Target, a phage protein (possibly a single domain of it): MPEQKIVFIQQAPVIRDENGFFQHPDMPDFDEGDGEKCKAWVAEQALEVGMVELEYASDKAVADRYFEAGDPDCSYWEPDRPDGEGWFCLAIHDTDDGPVCWWARRVVTP

Starting minibinder: RKLARRLLRMIAEARADPSLGAAASAYFDEVESYVRNREDLSDNQLYRALHEFRRFLRRVRRRLREAAQ

This is the structural model for those sequences.
Amino acid sequence: MPEQKIVFIQQAPVIRDENGFFQHPDMPDFDEGDGEKCKAWVAEQALEVGMVELEYASDKAVADRYFEAGDPDCSYWEPDRPDGEGWFCLAIHDTDDGPVCWWARRVVTP
Amino acid sequence: RKLARRLLRMIAEARADPSLGAAASAYFDEVESYVRNREDLSDNQLYRALHEFRRFLRRVRRRLREAAQ
């Protein structure tokens, strides 16, 4: 039987829209409730994922600006990169508690 | 629309909070009517409405915590 080849997601340019949001073009469009499908995809891709939230940004002035202002644009937010090498952005998107950024890197197995 | 569904869910959750629901019911009715009765709303308009609703809730919850001190 022919083997299925997995195409591994790679870093793409981060092009943020008019509100500062981004979705990696090769990331599947997961709906609310698709948490298990998303977790399976992350494992299939051999990724480690790190999520950072605007609400808890290291620069508190940036978080205060977003949550106190009437303008919901978060383009000025530079999401904190997790410690270590190899991180690339999968998404910057809104949640009930404000914008979040998903970082990913390839898992190195011994 | 995903944003409209999310905002409506957030409103439903806010109505169910006993510390908020009775005091802000008229505002919740107004936002819900806006979302349900305007089929012409763009994603950007929905996101702005959601942002204002979230700011309102954060402001009210802060005042309630301060009043409980």
């Amino acid at each position: 039987m022919p083997e299925q080849k997995i195409v591994f997601i790679q870093q793409a340019p981060v092009i943020r829209d008019e509100n500062g949001f981004f979705q990696h073009p090769d990331m599947p469009d997961f709906d609310e409730g698709d948490g298990e499908k998303c977790k399976a995809w992350v494992a299939e891709q051999a990724l480690e994922v790190g999520m950072v939230e605007l609400e808890y940004a290291s620069d508190k002035a940036v978080a205060d600006r977003y949550f106190e202002a009437g303008d919901p644009d978060c383009s000025y937010w530079e999401p904190d990169r997790p410690d270590g090498e190899g991180w690339f952005c999968l998404a910057i998107h809104d949640t009930d508690d404000g914008p979040v950024c998903w970082w990913a890197r390839r898992v190195v197995t011994p | 629309r995903k944003l409209a569904r999310r905002l409506l869910r957030m409103i439903a959750e806010a109505r169910a909070d006993p510390s908020l629901g009775a005091a802000a019911s008229a505002y919740f009715d107004e936002v819900e009517s806006y979302v349900r009765n305007r089929e012409d709303l763009s994603d950007n308009q929905l996101y702005r409405a959601l942002h204002e609703f979230r700011r309102f809730l954060r402001r009210v919850r802060r005042r309630l915590r301060e009043a409980a001190q």

The site was acidic and made mostly of loops. Binder helix 1 faced target Asp29, Glu32 and Asp94 to Asp96, while helix 4 ran past target Asn19, Phe21, Glu55, Tyr66 to Pro72, and Asp94 to Asp97. All structures and outcomes here were computed, not measured. Each trial mutated the best binder so far, called the template.

Trial 1 made R54E. Binder Arg54 had formed a salt bridge with target Asp94 and hydrogen bonds to Tyr66 and the Thr95 and Asp96 backbone. With R54E included, the binder was predicted to fall far short of the template. No reliable pose emerged, plausibly because the target's aspartates repelled the glutamate.

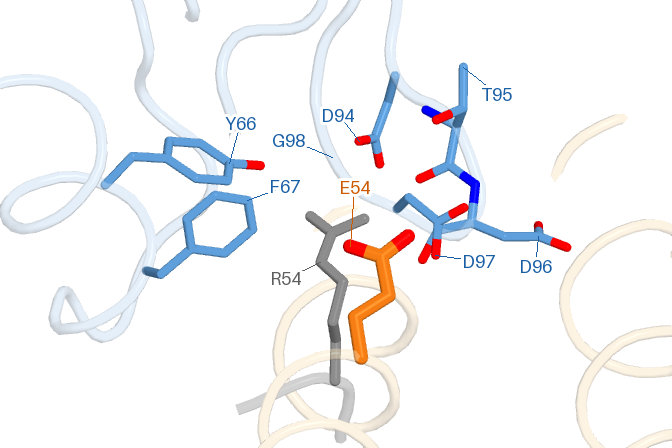
R54E near target Tyr66 and Asp94 to Asp97, with the old side chain gray, the new one orange and target residues blue. In every panel, a dashed line is a polar contact in that particular model; the discussion ignores those that don't recur across predictions.

Trial 2 made M10N/E52R. Binder Met10 had rested on target Asp96, and Glu52 had grazed target Gly70. Predicted affinity stood far below the template's. The binder could not be placed confidently, and neither mutation could be singled out.

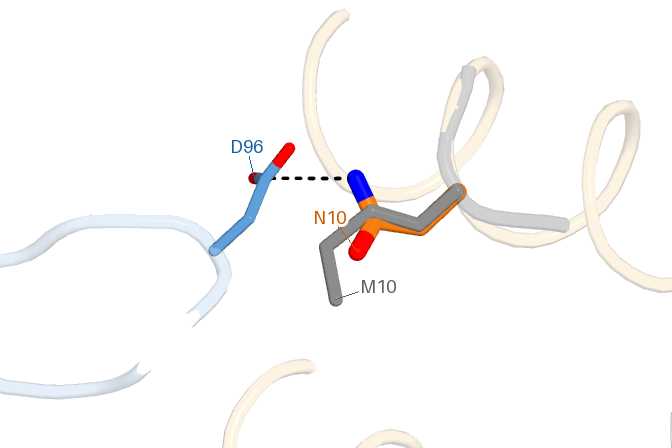
M10N beside target Asp96.

Trial 3 combined M10L/R48H/L50A. Besides the Met10 contact, this altered binder Arg48, which had paired with target Asp71 and lain against Pro72, and binder Leu50, which had brushed target Asp94. The modelled complex was much weaker. Its geometry was uncertain, but lost charge and poorer helix packing may both have contributed.

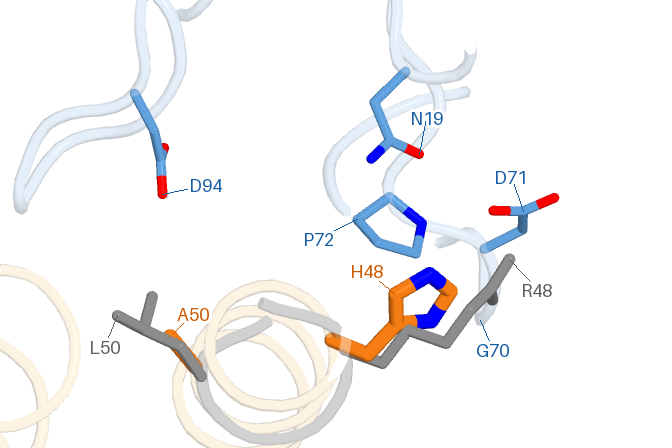
R48H and L50A with target Asp71, Pro72 and Asp94.

Trial 4 made R15K/R55M. Binder Arg15 had no lasting partner, while Arg55 had touched target Phe67 and hydrogen-bonded to the Glu68 and Ala69 backbone. The variant was predicted to bind about as well as the template, which was retained. Met55 lost those bonds but still met target Phe67, suggesting that a flexible nonpolar chain could suffice there.

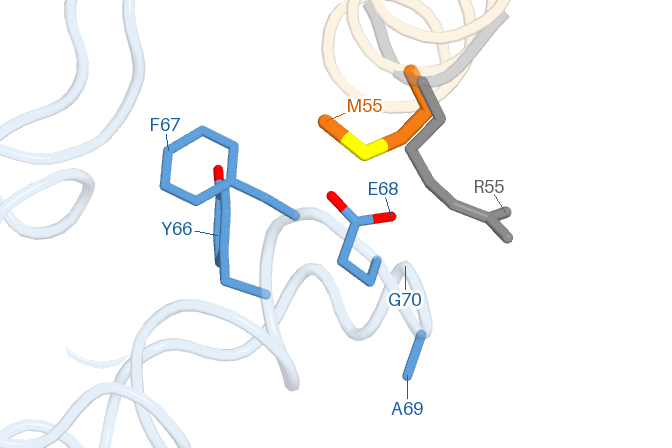
R55M beside target Phe67, Glu68 and Ala69.

Trial 5, N44T/R55F, replaced the same arginine along with binder Asn44, which had hydrogen-bonded to target Asn19. With this pair, the binder was expected to underperform the template severely. There was no dependable pose. The rigid ring may have fitted poorly, or threonine may have failed to reach Asn19.

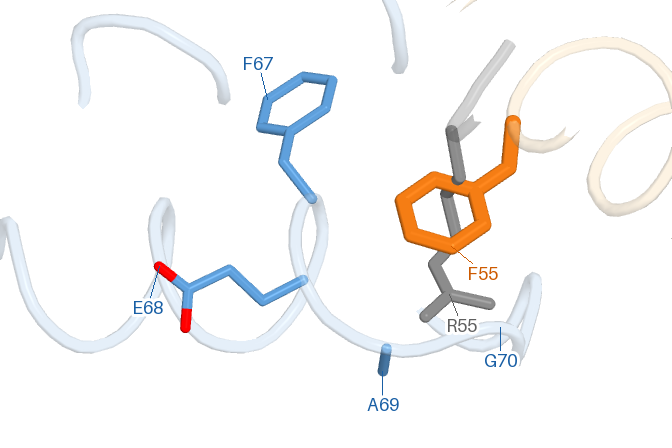
R55F near target Phe67 to Gly70.

Trial 6 made R54S, at the arginine linking target Tyr66 with Asp94 to Asp96. Computed affinity fell far below the template's. No convincing arrangement was found. Since serine is neutral, losing the long positive side chain seemed damaging even without added repulsion.

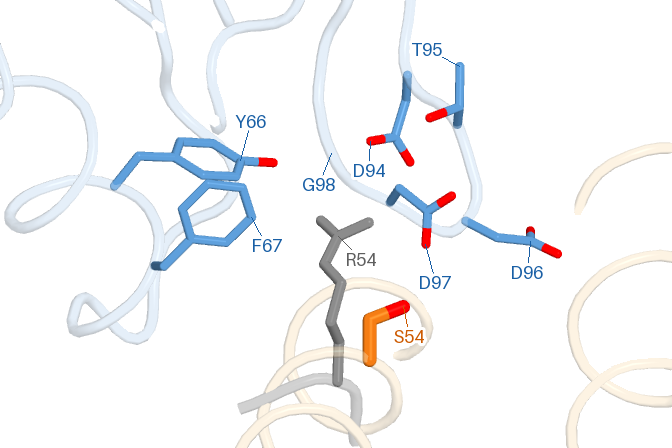
R54S with target Tyr66 and Asp94 to Asp97.

Trial 7 made A49I, at a helix 4 position with no persistent target contact. The predicted complex was tighter, and this variant became the template. Ile49 also stayed off the target, but hydrogen bonds appeared from binder Arg6 to the target's Thr95 backbone and from binder Asn44 to target Glu18. The larger side chain may have steadied the binder's own fold.

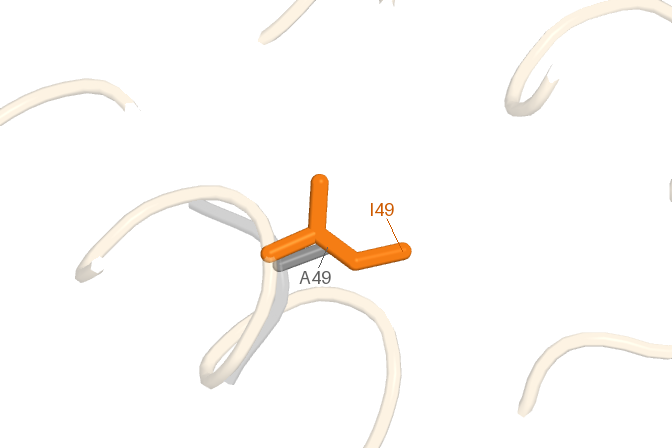
A49I, with no target residue close enough to draw.

Trial 8 made N44L, where the asparagine had bonded to target Glu18 and Asn19. The variant was modelled as a worse binder than the template. Leucine only skimmed Asn19, and its side chain cannot form hydrogen bonds, which probably made it a poor match for this polar loop.

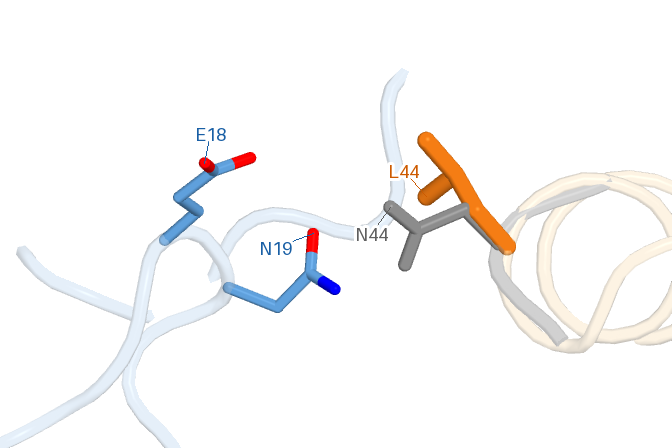
N44L beside target Glu18 and Asn19.

Trial 9 combined K2V/R6Y/Y47D. Binder Lys2 had paired with target Asp29, and Arg6 with target Asp94 and Asp96, while Tyr47 had nestled among target Asn19, Phe21, Pro72 and Asp94. Carrying these mutations, the binder was predicted to trail the template by a wide margin. No trustworthy pose remained. Removing positive charges and exchanging a well-packed ring for an acid probably all ran against this acidic site.

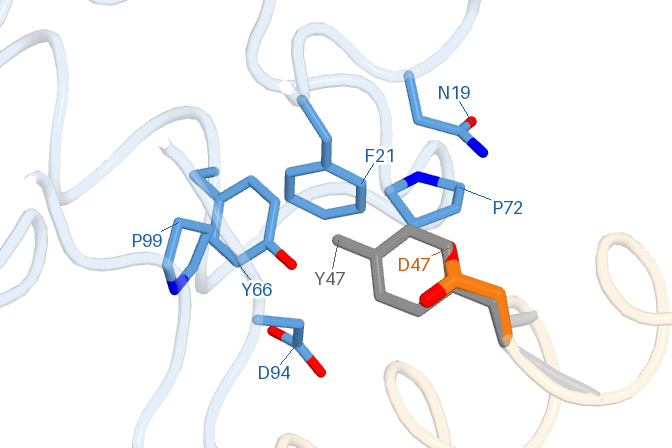
Y47D, laid onto the earlier design's pose, among target Asn19, Phe21, Tyr66, Pro72 and Asp94.

Trial 10 made K2R/R15K. Binder Lys2 had touched target Asp31 as well as pairing with Asp29, whereas binder Arg15 lay outside the interface. Predicted affinity rose above the template's, and both mutations were carried forward. Arg2 formed salt bridges with both aspartates. Its broad guanidinium group was the likely reason, although K2R was never tested alone.

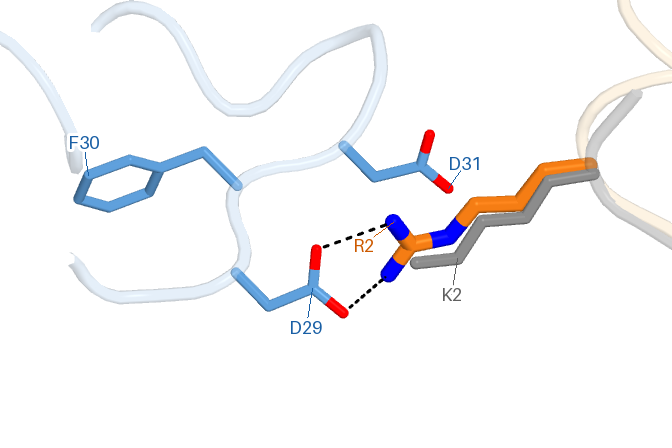
K2R with target Asp29, Phe30 and Asp31.

Trial 11 combined L7F/M10R/Y47P. Binder Leu7 had no regular partner, Met10 had leaned on target Asp96, and Tyr47 had supplemented its packing with hydrogen bonds to target Tyr66 and the Pro72 backbone. The computed complex was far weaker. Its pose was unresolved, but proline removed the ring and probably distorted helix 4. The other mutations may also have mattered.

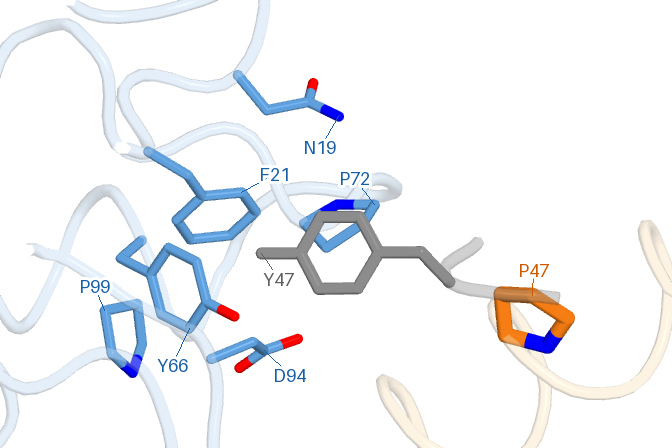
Y47P among target Phe21, Tyr66, Pro72 and Asp94.

Trial 12 made R54K, at the arginine that had bonded to target Tyr66, Asp94 and the neighbouring backbone. The variant was predicted to bind less well than the template. Lysine kept the Asp94 salt bridge and the Thr95 backbone bond, but lost the bonds to Tyr66 and the Asp96 backbone. Charge apparently preserved the pose, as glutamate and serine had not, without replacing all of arginine's hydrogen bonding.

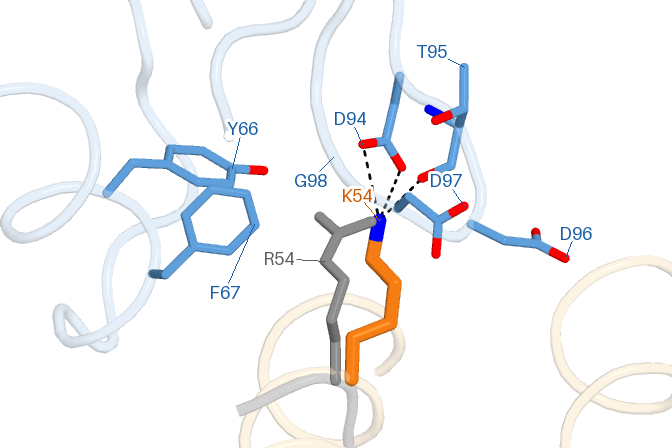
R54K near target Tyr66, Asp94, Thr95 and Asp96.

Trial 13 made M10L/H51F. Binder Met10 had lain on target Asp96, and His51 had sat against target Tyr66, Gly70 and Pro72, bonding to the Tyr66 and Ala69 backbone. With both included, the binder was expected to underperform the template. Leu10 scarcely reached Asp96, while Phe51 added packing against target Asp71 but gave up the backbone bonds. Either loss could have been responsible.

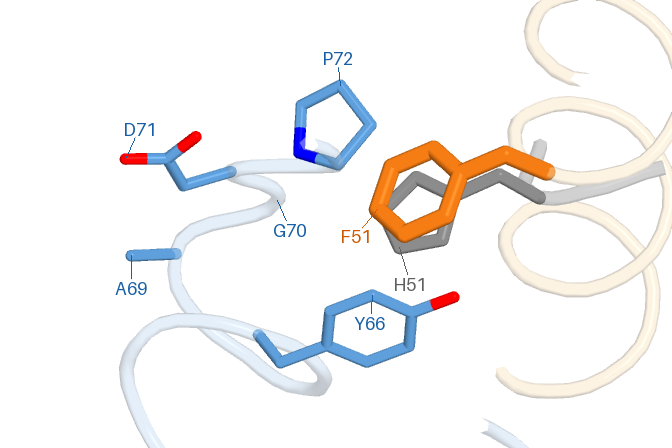
H51F with target Tyr66 and Ala69 to Pro72.

Trial 14 made D43E/R54K, changing binder Asp43, which had no stable target contact, and the arginine facing target Tyr66 and Asp94. Modelled affinity stood below the template's. Glu43 found no partner and Lys54 behaved as in trial 12, so the lysine probably explained the drop.

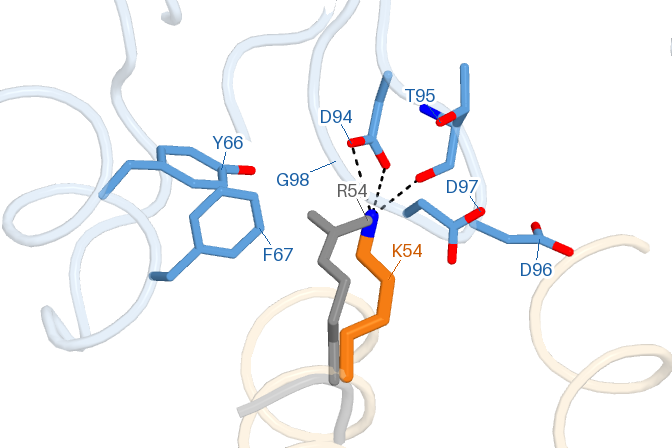
R54K beside target Tyr66 and Asp94 to Asp96.

Trial 15 made G21Q in helix 2, where the glycine had not engaged the target. The predicted complex was weaker. Gln21 did not engage it either, and small shifts at binder Arg6 and Arg55 offered no clear explanation.

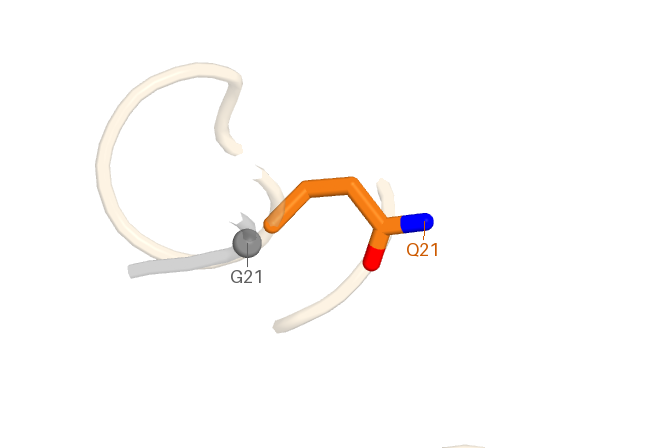
G21Q, with no target residue within drawing range.

Trial 16 combined R6Q/R48Y/L50V. Binder Arg6 had formed salt bridges with target Asp94 and Asp96, and Arg48 with target Asp71, while Leu50 had just reached Asp94. The variant was computed to be a much worse binder than the template. It had no settled pose, plausibly because both arginines' attraction to the acidic surface was gone.

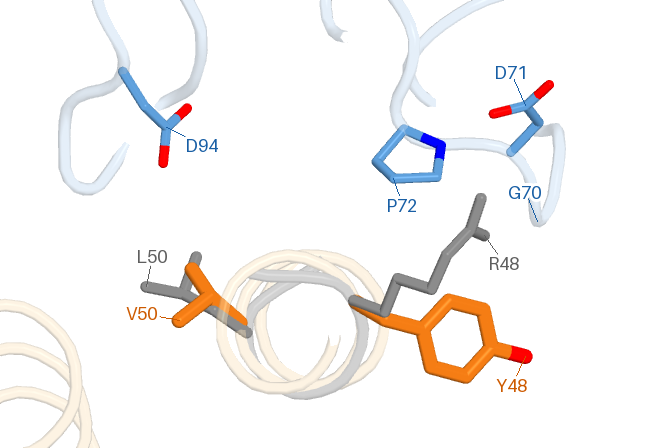
R48Y and L50V, laid onto the earlier design's pose, near target Asp71, Pro72 and Asp94.

Trial 17 combined H51F/R54K/R55I. Binder His51 and Arg55 had bonded to the target backbone between Tyr66 and Ala69, and binder Arg54 had spanned target Tyr66 and Asp94 to Asp96. With all three, the binder was predicted to outbind the template, and it took over that role. Phe51 lay against target Tyr66 and Gly70 to Pro72, and Ile55 against target Phe67. Lys54 held target Asp94 and Thr95 and this time also bonded to Tyr66, while binder Arg59 picked up the target's Glu68 backbone. H51F and R54K had appeared in losing variants, so these neighbours may have fitted better together. R55I was not isolated and could not take sole credit.

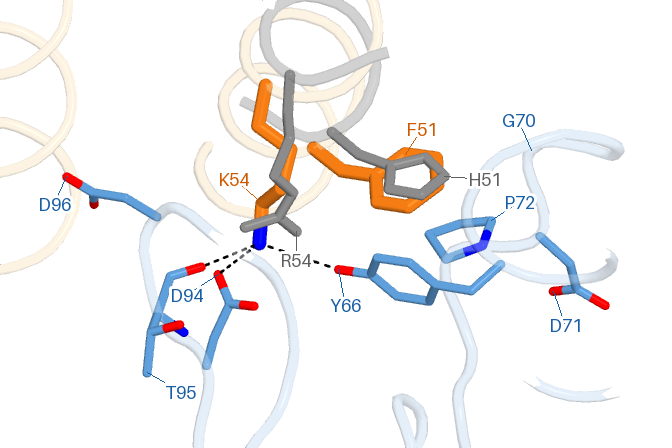
R54K and H51F with target Tyr66, Pro72, Asp94 and Thr95.

Trial 18 made M10P, where methionine had rested against target Asp96. Predicted affinity dropped far below the template's. Pro10 still touched Asp96, but binder Arg5 lost its salt bridge to target Asp31, and binder Arg6 its bridge to target Asp94. Proline probably disturbed helix 1 and displaced these arginines.

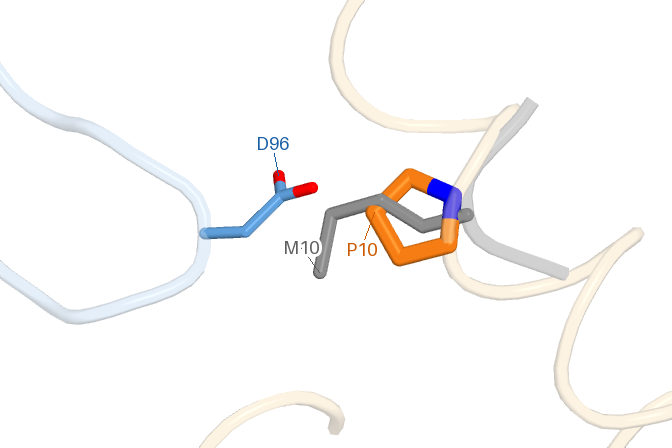
M10P beside target Asp96.

The best design came from trial 17, carried K2R/R15K/A49I/H51F/R54K/R55I, and was predicted to bind far better than the start: RRLARRLLRMIAEAKADPSLGAAASAYFDEVESYVRNREDLSDNQLYRILFEFKIFLRRVRRRLREAAQ

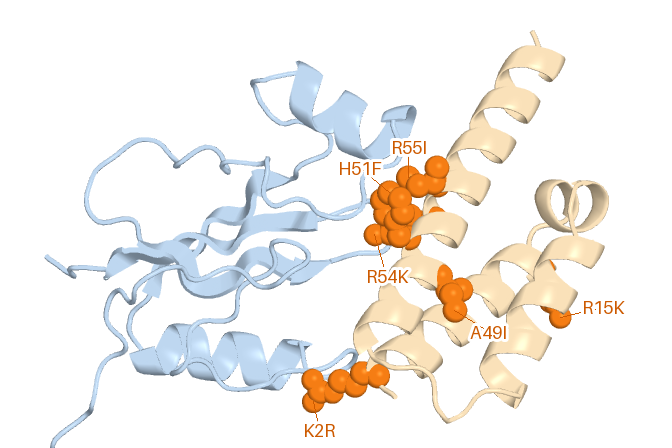
The whole final complex, with the target pale blue, the binder pale orange and side chains that differ from the start as orange spheres.

Overall, the predictions favored positive charge around an aromatic centre. On binder helix 1, that meant arginines at 2, 5, 6 and 9 facing target Asp29, Asp31, Glu32, Asp94 and Asp96, with methionine retained at 10. On helix 4, they favored a hydrogen-bonding asparagine at 44 and isoleucine behind the interface at 49. Binder Tyr47 and Arg48 looked worth keeping, though they were only changed alongside other residues. Position 54 needed a long positive side chain for target Asp94: arginine, or lysine when accompanied by nonpolar Phe51 and Ile55 over the target's Tyr66, Phe67 and Pro72. The predictions disfavored an acidic or small residue at 54, leucine at 44, glutamine at 21, proline in either interface helix, and removing several salt bridges at once.